The target was a DUF600 domain-containing protein from Saccharophagus degradans. Its site comprised an exposed β-strand, a neighbouring patch of aromatic and aliphatic side chains, and a helical region rich in acidic residues.

Target sequence: MFNSTAEIYQYIAECIVRAIPDPEWEKAEFLVSYSQRGALSEWGDYYKKSELAGQFDIDDGADTAFAEIFDATKSLFNLMKTQVNATPFNKYKFTLNNDGTFDIEFKYDEDFAYMKSLDADSNEFDELLDLDVTDLIESWEGLPQDHPRPWLQQ

Starting minibinder, 87 residues: HLEKLPVRIYEYTRLYYEKDENGELKLISDITLKLETEERDYGVKLRVDEDGNVESELDDPDDVEIIVELRKSPGFPVIVKVLVLRR

Computed backbone of the complex, before any changes:
């Protein structure tokens, strides 16, 4: 149970430190895509000498039904939602330095929100698959701004 | 015919690379599903490679049949349908 954003950030940082296999890591990036409908995707990279050195996965010991990162992200979403009068994010990037300093960047990606609003067997979702954009929409960077978006043209 | 149970689906995906026997990096998606019904919760673990091959880690429960439909897509796997059918 998390009672503050500070507790959530501390938990995420501890998970990252435990997960990185190389004690000489210098920087880690932990990327999350989150849908309040109940989906979360995560990706972890670590760096040495400003170069990608490997990947990590958070093993927090949670069983399949109640992974603590899922609960931490949901708690973060809910805490931030009470502070703003809008959906606060659907992606975040947590950057951790070896000295314990960190940064977190939040995005609200409208393409991702649209994609996650669709039933996966819908014609609209079929269109996204046919355009081969779902991986990009899921990614931290998202679909490039100049990429065509025919689903916005009604 | 089997009775379809209402289900709420939670999906938790971990993405990583593994090296194959040639040293090439292959994307793996480890998907954990929590299937929440009024009677009980069910878990499904799926491991999907970038070619769309799927391995599952679960015991077949006695009380329901669980069907997961995936779309083969380059890269990220897409779950199209999940059914929980009372035996």
């Amino acid at each position: 149970m998390f009672n503050s954003t500070a507790e959530i950030y501390q938990y995420i940082a501890e998970c990252i430190v435990r997960a990185i296999p190389d004690p000489e890591w210098e920087k880690a990036e932990f990327l999350v895509s989150y849908s309040q409908r109940g989906a979360l995707s995560e990706w972890g990279d670590y760096y040495k000498k400003s170069e990608l050195a490997g990947q990590f996965d958070i093993d927090d010991g949670a069983d399949t039904a109640f992974a603590e990162i899922f609960d931490a992200t949901k708690s973060l979403f809910n805490l931030m939602k009470t502070q703003v009068n809008a959906t606060p994010f659907n992606k975040y990037k947590f950057t951790l330095n070896n000295d314990g300093t960190f940064d977190i960047e939040f995005k609200y990606d409208e393409d991702f929100a649209y994609m996650k609003s669709l039933d996966a067997d819908s014609n609209e979702f079929d269109e996204l698959l046919d355009l081969d954009v779902t991986d990009l929409i899921e990614s931290w960077e998202g679909l490039p701004q100049d990429h065509p978006r025919p689903w916005l043209q009604q | 015919h089997l009775e379809k149970l209402p289900v709420r689906i939670y999906e938790y995906t971990r993405l990583y690379y593994e090296k194959d026997e040639n040293g090439e990096l292959k994307l793996i998606s480890d998907i954990t599903l929590k299937l929440e019904t009024e009677e009980r919760d069910y878990g499904v673990k799926l491991r999907v490679d970038e070619d769309g091959n799927v391995e599952s880690e679960l015991d077949d429960p006695d009380d329901v049949e669980i069907i997961v439909e995936l779309r083969k897509s380059p890269g990220f796997p897409v779950i199209v349908k999940v059914l929980v059918l009372r035996r």

The binder's first strand paired with target Gly38, Leu40 and Glu42 through backbone hydrogen bonds, while its fifth and sixth strands faced the acidic region. None of these binders was made or assayed; all structures and binding effects were computed. Each round introduced substitutions into the current lead, the best binder so far, and was judged against it.

Round 1 combined Glu11Met, Tyr12Ser and Leu27Val. Binder Glu11 had paired with the target strand, Tyr12 had contacted target Leu40, Glu42 and Ile69, and Leu27 had touched target Trp43. The prediction was that the trio weakened binding. No reliable complex emerged. Serine may have been too small to replace the tyrosine ring, although the substitutions were not separated.

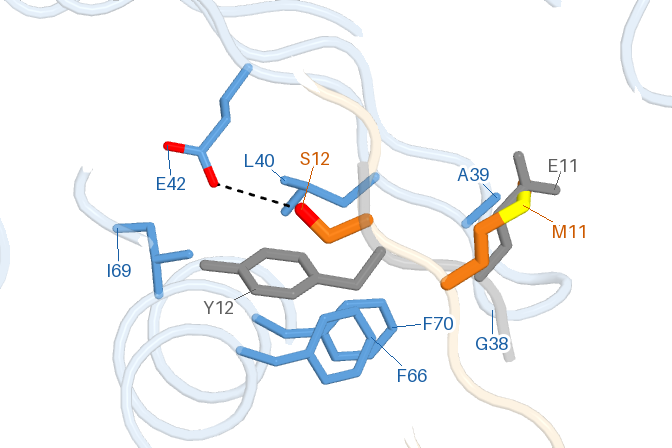
Tyr12Ser and Glu11Met near target Leu40, Glu42 and Ile69, with old side chains gray, new ones orange and target residues blue. Throughout, dashed lines are the polar contacts of just the one model drawn; a bond that most other predictions lack is treated as absent in the text.

Round 2 made Lys72Met, at a fifth-strand position lacking any consistent target contact. Carrying it, the binder was predicted to bind worse than the current lead. Its placement became uncertain, for reasons the contacts did not reveal.

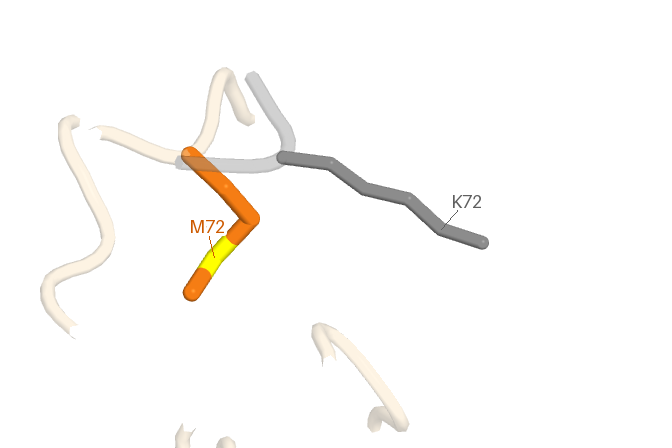
Lys72Met, with no target residue near enough to draw.

Round 3 introduced Pro74Gly in a loop where proline had grazed target Asp135. The variant was predicted to be far better able to bind, and became the current lead. The Gly74 backbone hydrogen-bonded to target Asp132, binder Arg71 gained a salt bridge to target Asp130, and binder Ser73 engaged target Leu129. Binder Tyr10 lost its packing against target Phe70, and binder Phe76 its hydrogen bond to Asp135. Removing proline's rigid ring probably let the loop settle against the acidic region.

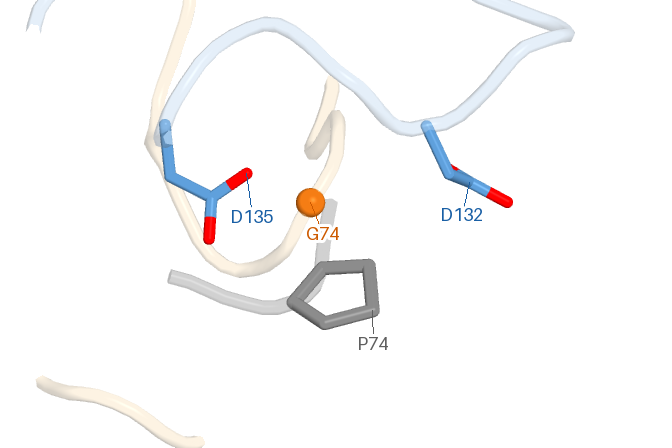
Pro74Gly near target Asp132 and Asp135, with the old binder superimposed on the new pose.

Round 4 paired Gly43Ile, in the third strand, with Lys72Met. The glycine had lacked a steady partner, and the lysine had only brushed target Asp132. Engineered into the current lead, the pair tightened predicted binding and was kept. Ile43 grazed target Asp63, Met72 still brushed Asp132, and binder Tyr10 regained target Phe70. Since Lys72Met alone had fared poorly, either Ile43 or the altered loop may have made the difference.

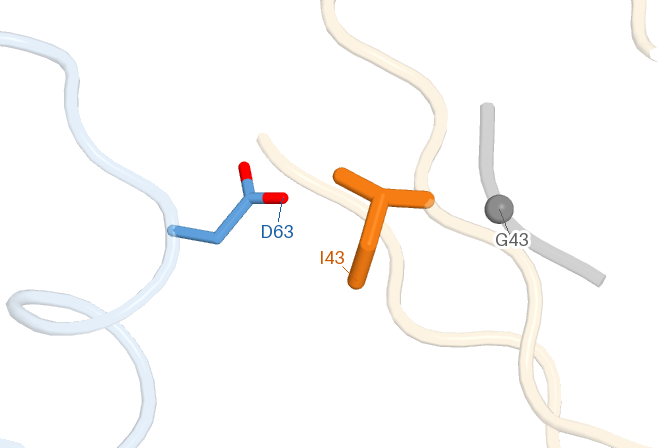
Gly43Ile beside target Asp63.

Round 5 brought Arg14Ile and Arg71Lys. Binder Arg14 had formed a salt bridge with target Asp57, and Arg71 with target Asp126 and Asp130. The computed consequence was greatly weakened binding, with no dependable arrangement of the chains. Isoleucine cannot pair with a carboxylate, and lysine spans neighbouring acids less readily than arginine, so either could have contributed.

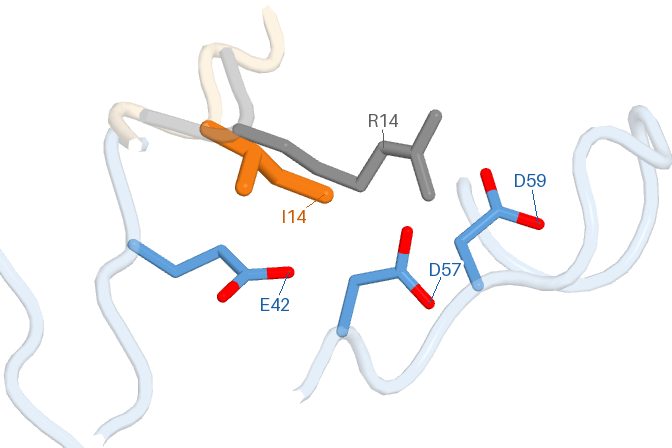
Arg14Ile near target Glu42, Asp57 and Asp59, with the variant superimposed on the earlier pose.

Round 6 tried Tyr17Arg and Phe76Glu. The tyrosine had contacted target Trp43 and Gln55, and the phenylalanine target Thr134, Asp135 and Glu138. The expectation was that binding stayed about the same, and the current lead stood. Arg17 added a salt bridge to target Asp45, whereas Glu76 sat near the like charge of Glu138, so gain and penalty may have cancelled.

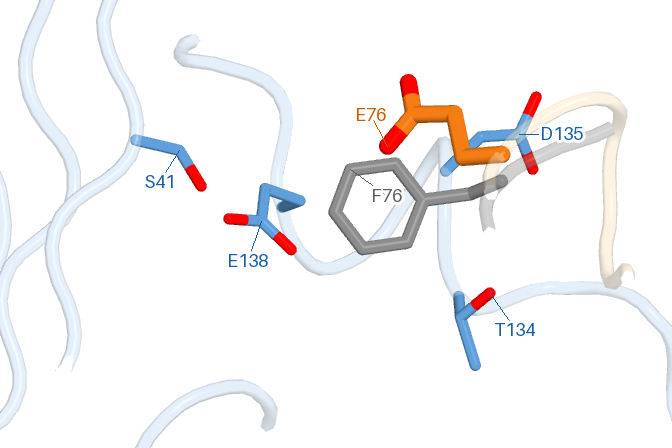
Phe76Glu among target Ser41, Thr134, Asp135 and Glu138.

Round 7 combined Leu15Ile, Ile43Val and Val78Leu. Binder Leu15 had rested on target Trp43, Ile43 had grazed target Asp63, and Val78 had lain against target Phe125 and Leu129. With these substitutions, the binder was expected to bind far worse than the current lead. It could not be placed convincingly. All three exchanges preserved hydrophobic character, suggesting that shape mattered somewhere among them.

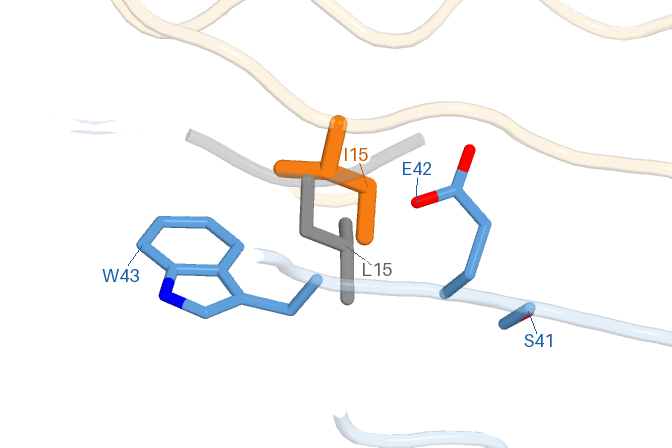
Leu15Ile beside target Ser41, Glu42 and Trp43.

Round 8 made Thr13Leu and Arg71Leu. The threonine had paired with the target strand and touched its Ser41; the arginine had bridged target Asp126 and Asp130. The variant was modelled as far less able to bind, and found no settled position. As in round 5, losing Arg71 was a plausible cause, but it was never changed alone.

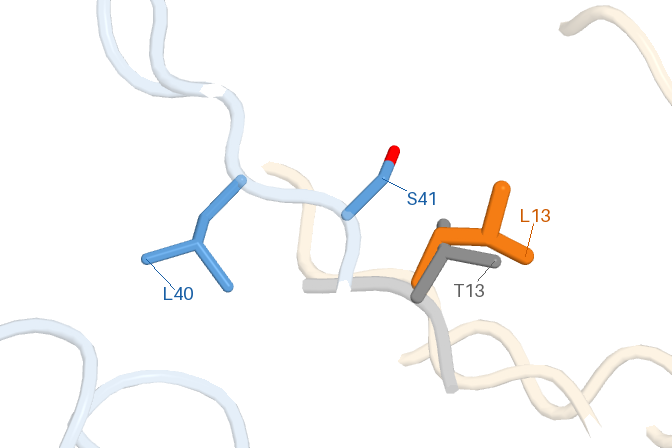
Thr13Leu beside target Leu40 and Ser41.

Round 9 introduced Leu15Tyr, Gly74Arg and Phe76Tyr. The old residues had met target Trp43, Asp132 and the helix around Asp135, respectively. Built into the current lead, the set loosened predicted binding. Arg74 formed salt bridges with target Asp132 and Asp135, but binder Ser73 released target Leu129, and Tyr76 retained only Asp135. The added charge pairs apparently did not repay the lost fit.

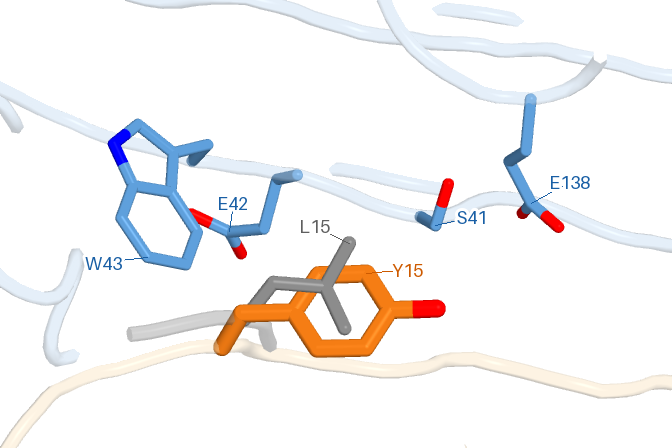
Leu15Tyr among target Ser41, Glu42, Trp43 and Glu138.

Round 10 combined Leu58Arg, Met72Ile and Phe76Ile. The loop leucine had lacked a regular partner, the methionine had brushed target Asp132, and the phenylalanine had covered target Thr134, Asp135 and Glu138. The predicted consequence was strengthened binding, and all three were carried forward. Ile72 and Ile76 kept their predecessors' partners, while Arg58 just reached target Asp63. Charge complementarity or a neater fit may have helped; the contacts singled out neither.

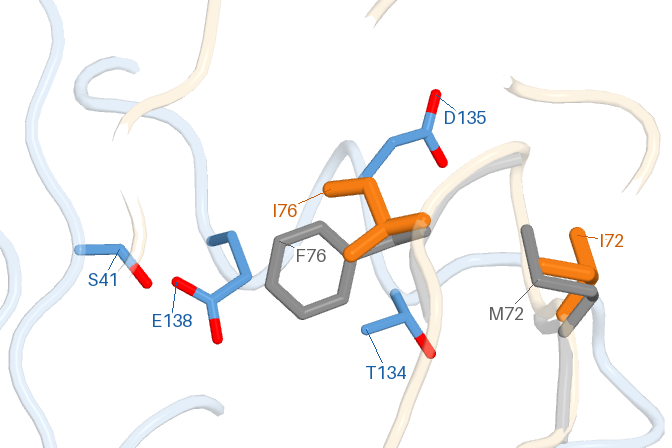
Phe76Ile and Met72Ile, shown with target Thr134, Asp135 and Glu138.

Round 11 tried Leu15Asp and Ile76Arg. The leucine had paired with the backbone of target Glu42 and touched its neighbour Trp43; the isoleucine had lain along the acidic helix. The prediction was that the pair weakened binding greatly. Asp15 lost the strand pairing, Arg76 lost target Thr134 without gaining a salt bridge, and binder Arg71 no longer bridged to target Asp126. Disturbing both regions probably explained the decline.

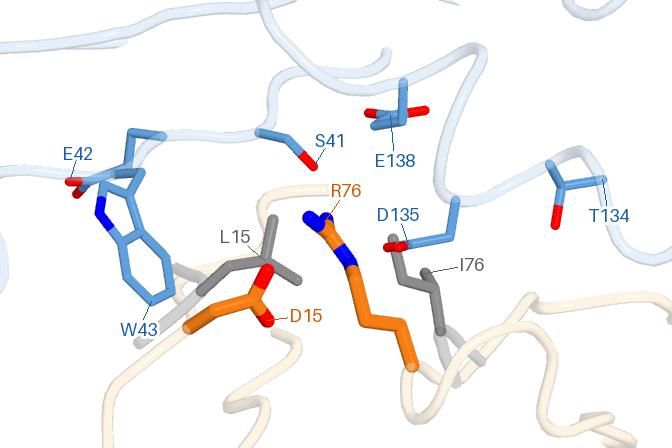
Ile76Arg and Leu15Asp near target Glu42, Trp43, Asp135 and Glu138.

Round 12 made Leu15Lys and Lys34Arg, replacing residues that had touched target Trp43 and Phe66, respectively. Carrying both, the binder was predicted to bind much like the current lead, which was retained. Both contacts survived, and Lys15 kept the strand pairing while forming a salt bridge with target Glu138. Lysine's aliphatic stem presumably stood in for leucine.

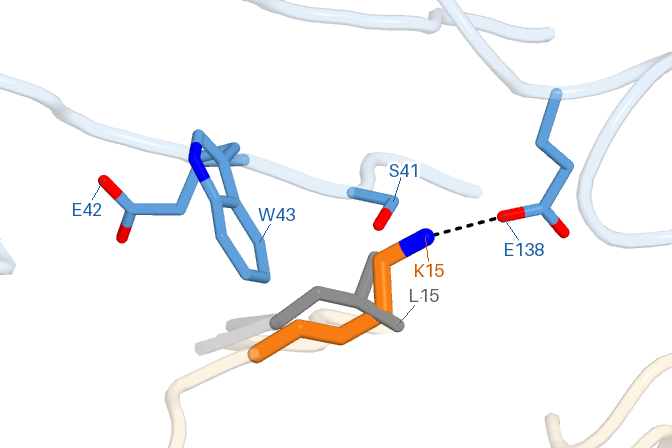
Leu15Lys among target Ser41, Glu42, Trp43 and Glu138.

Round 13 brought Tyr12Gly, Tyr16Lys and Ser73Trp. Binder Tyr12 had nestled among target Leu40, Glu42, Phe66, Ala67 and Ile69, Tyr16 had grazed target Gln55, and Ser73 had hydrogen-bonded to target Leu129 and Thr134. The variant was computed to be far less able to bind. No credible complex remained. Glycine probably left the hydrophobic patch uncovered, and tryptophan may have crowded the serine's niche.

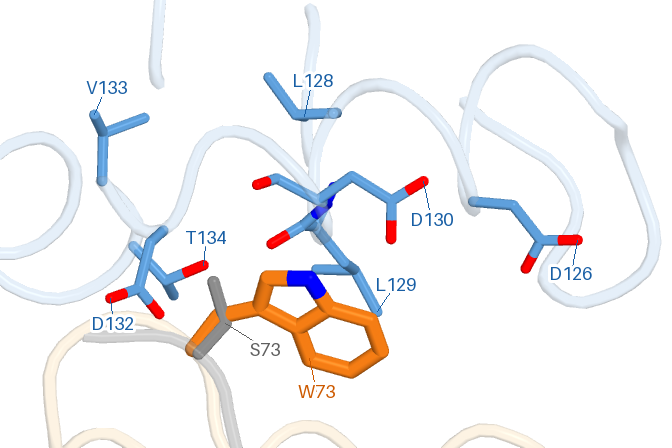
Ser73Trp near target Leu129, Asp132 and Thr134, with the variant superimposed on the earlier pose.

Round 14 introduced Val78Ile in the sixth strand, opposite target Phe125 and Leu129. Placed in the current lead, it roughly preserved predicted binding and was not adopted. Isoleucine kept both partners and also reached target Thr134, suggesting room for an extra carbon but little reward for it.

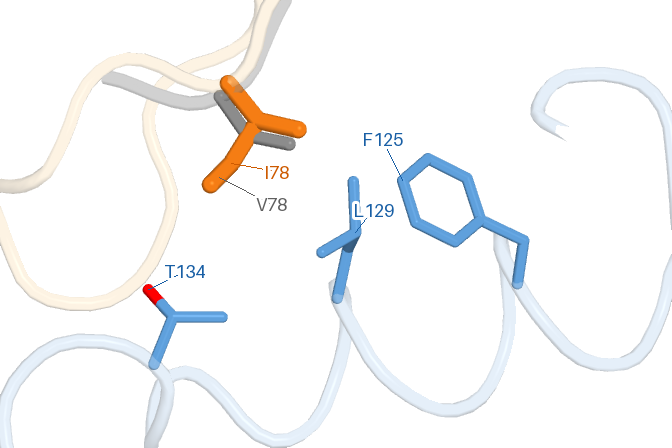
Val78Ile against target Phe125, Leu129 and Thr134.

Round 15 paired Thr13Arg with Tyr17Arg. The threonine's backbone had bonded to target Leu40 and Glu42, and the tyrosine's to target Gln55. The modelled consequence was essentially unchanged binding, so neither was kept. Both arginines maintained those bonds, consistent with positions that worked mainly through the backbone.

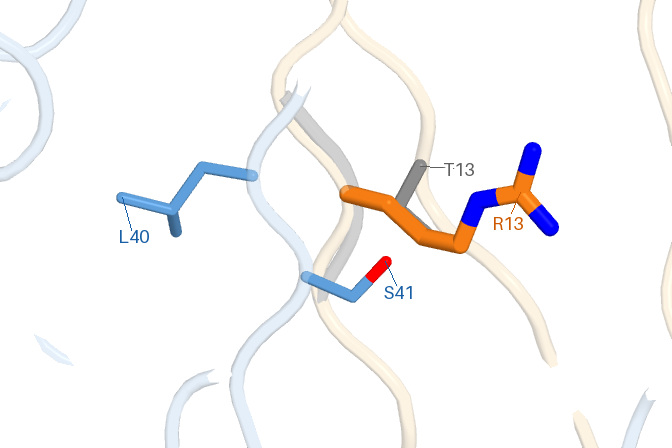
Thr13Arg beside target Leu40 and Ser41.

Round 16 combined Glu11Val and Gly74Arg. The glutamate had paired with target Gly38 and Leu40 and touched target Ala39; the glycine had bonded to target Asp132. The expectation was that binding weakened sharply. No trustworthy pose was found. Gly74Arg, shared with round 9, may have strained the loop, though valine could also have contributed.

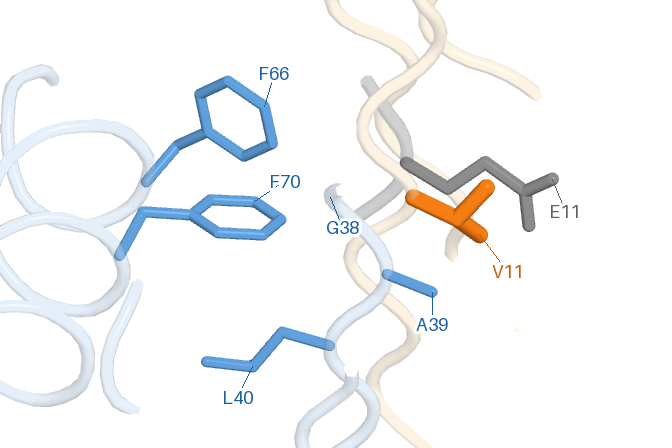
Glu11Val near target Gly38, Ala39 and Leu40.

Round 17 tried Leu15Val, Tyr17Arg and Lys34Tyr, whose predecessors had contacted target Trp43, Gln55 and Phe66, respectively. So altered, the binder was predicted to bind worse than the current lead. Tyr34 hydrogen-bonded to the target backbone at Ala62, Ala65 and Ala67, but binder Tyr12 lost target Phe66 and binder Ile76 lost target Glu138. The new bonds may have come at the expense of existing packing.

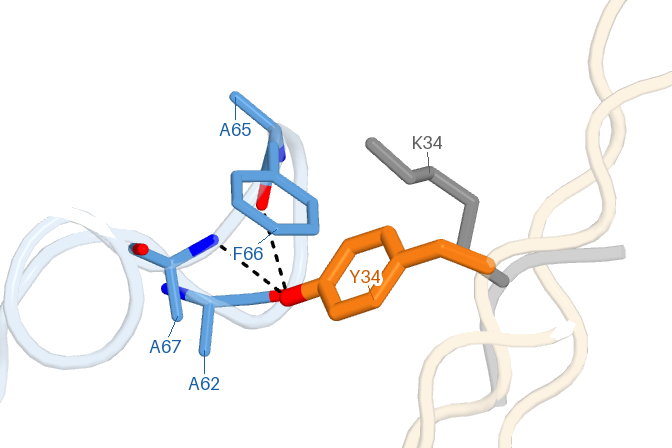
Lys34Tyr near target Ala62, Ala65, Phe66 and Ala67.

The best design overall came from round 10. It differed from the start by Gly43Ile, Leu58Arg, Lys72Ile, Pro74Gly and Phe76Ile, and was predicted to bind far better.

Final sequence: HLEKLPVRIYEYTRLYYEKDENGELKLISDITLKLETEERDYIVKLRVDEDGNVESERDDPDDVEIIVELRISGGIPVIVKVLVLRR

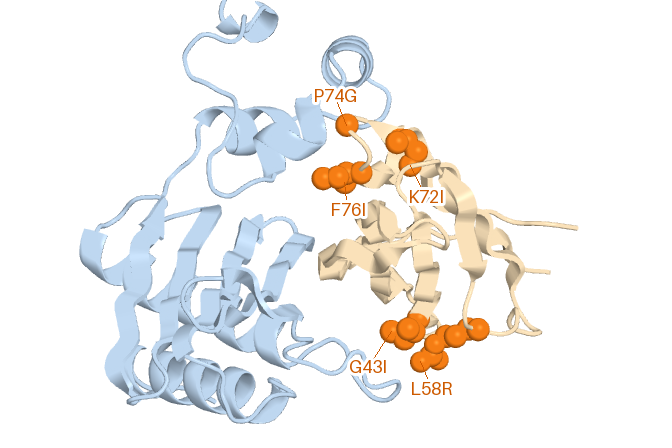
The final complex, with the target pale blue, the binder pale orange and side chains differing from the start as orange spheres.

The predictions favoured a binder that paired residues 11 to 15 with the target strand while also holding the acidic helices. Along that strand, the preferred design set Tyr12 in the hydrophobic patch, Arg14 against target Asp57, and Leu15 on target Trp43, where lysine also served. At the helices, it used Arg71 for salt bridges, a small polar Ser73, and compact hydrophobic residues at 76 and 78. Flexible Gly74 had the clearest support, since most other preferences rested on combined substitutions. Binder positions 13, 17 and 34 tolerated arginine. The predictions argued against removing the Tyr12 ring or the bridging arginines, placing aspartate at 15, or adding bulk at 73 and 74, and they did not reward new polar contacts that cost established packing.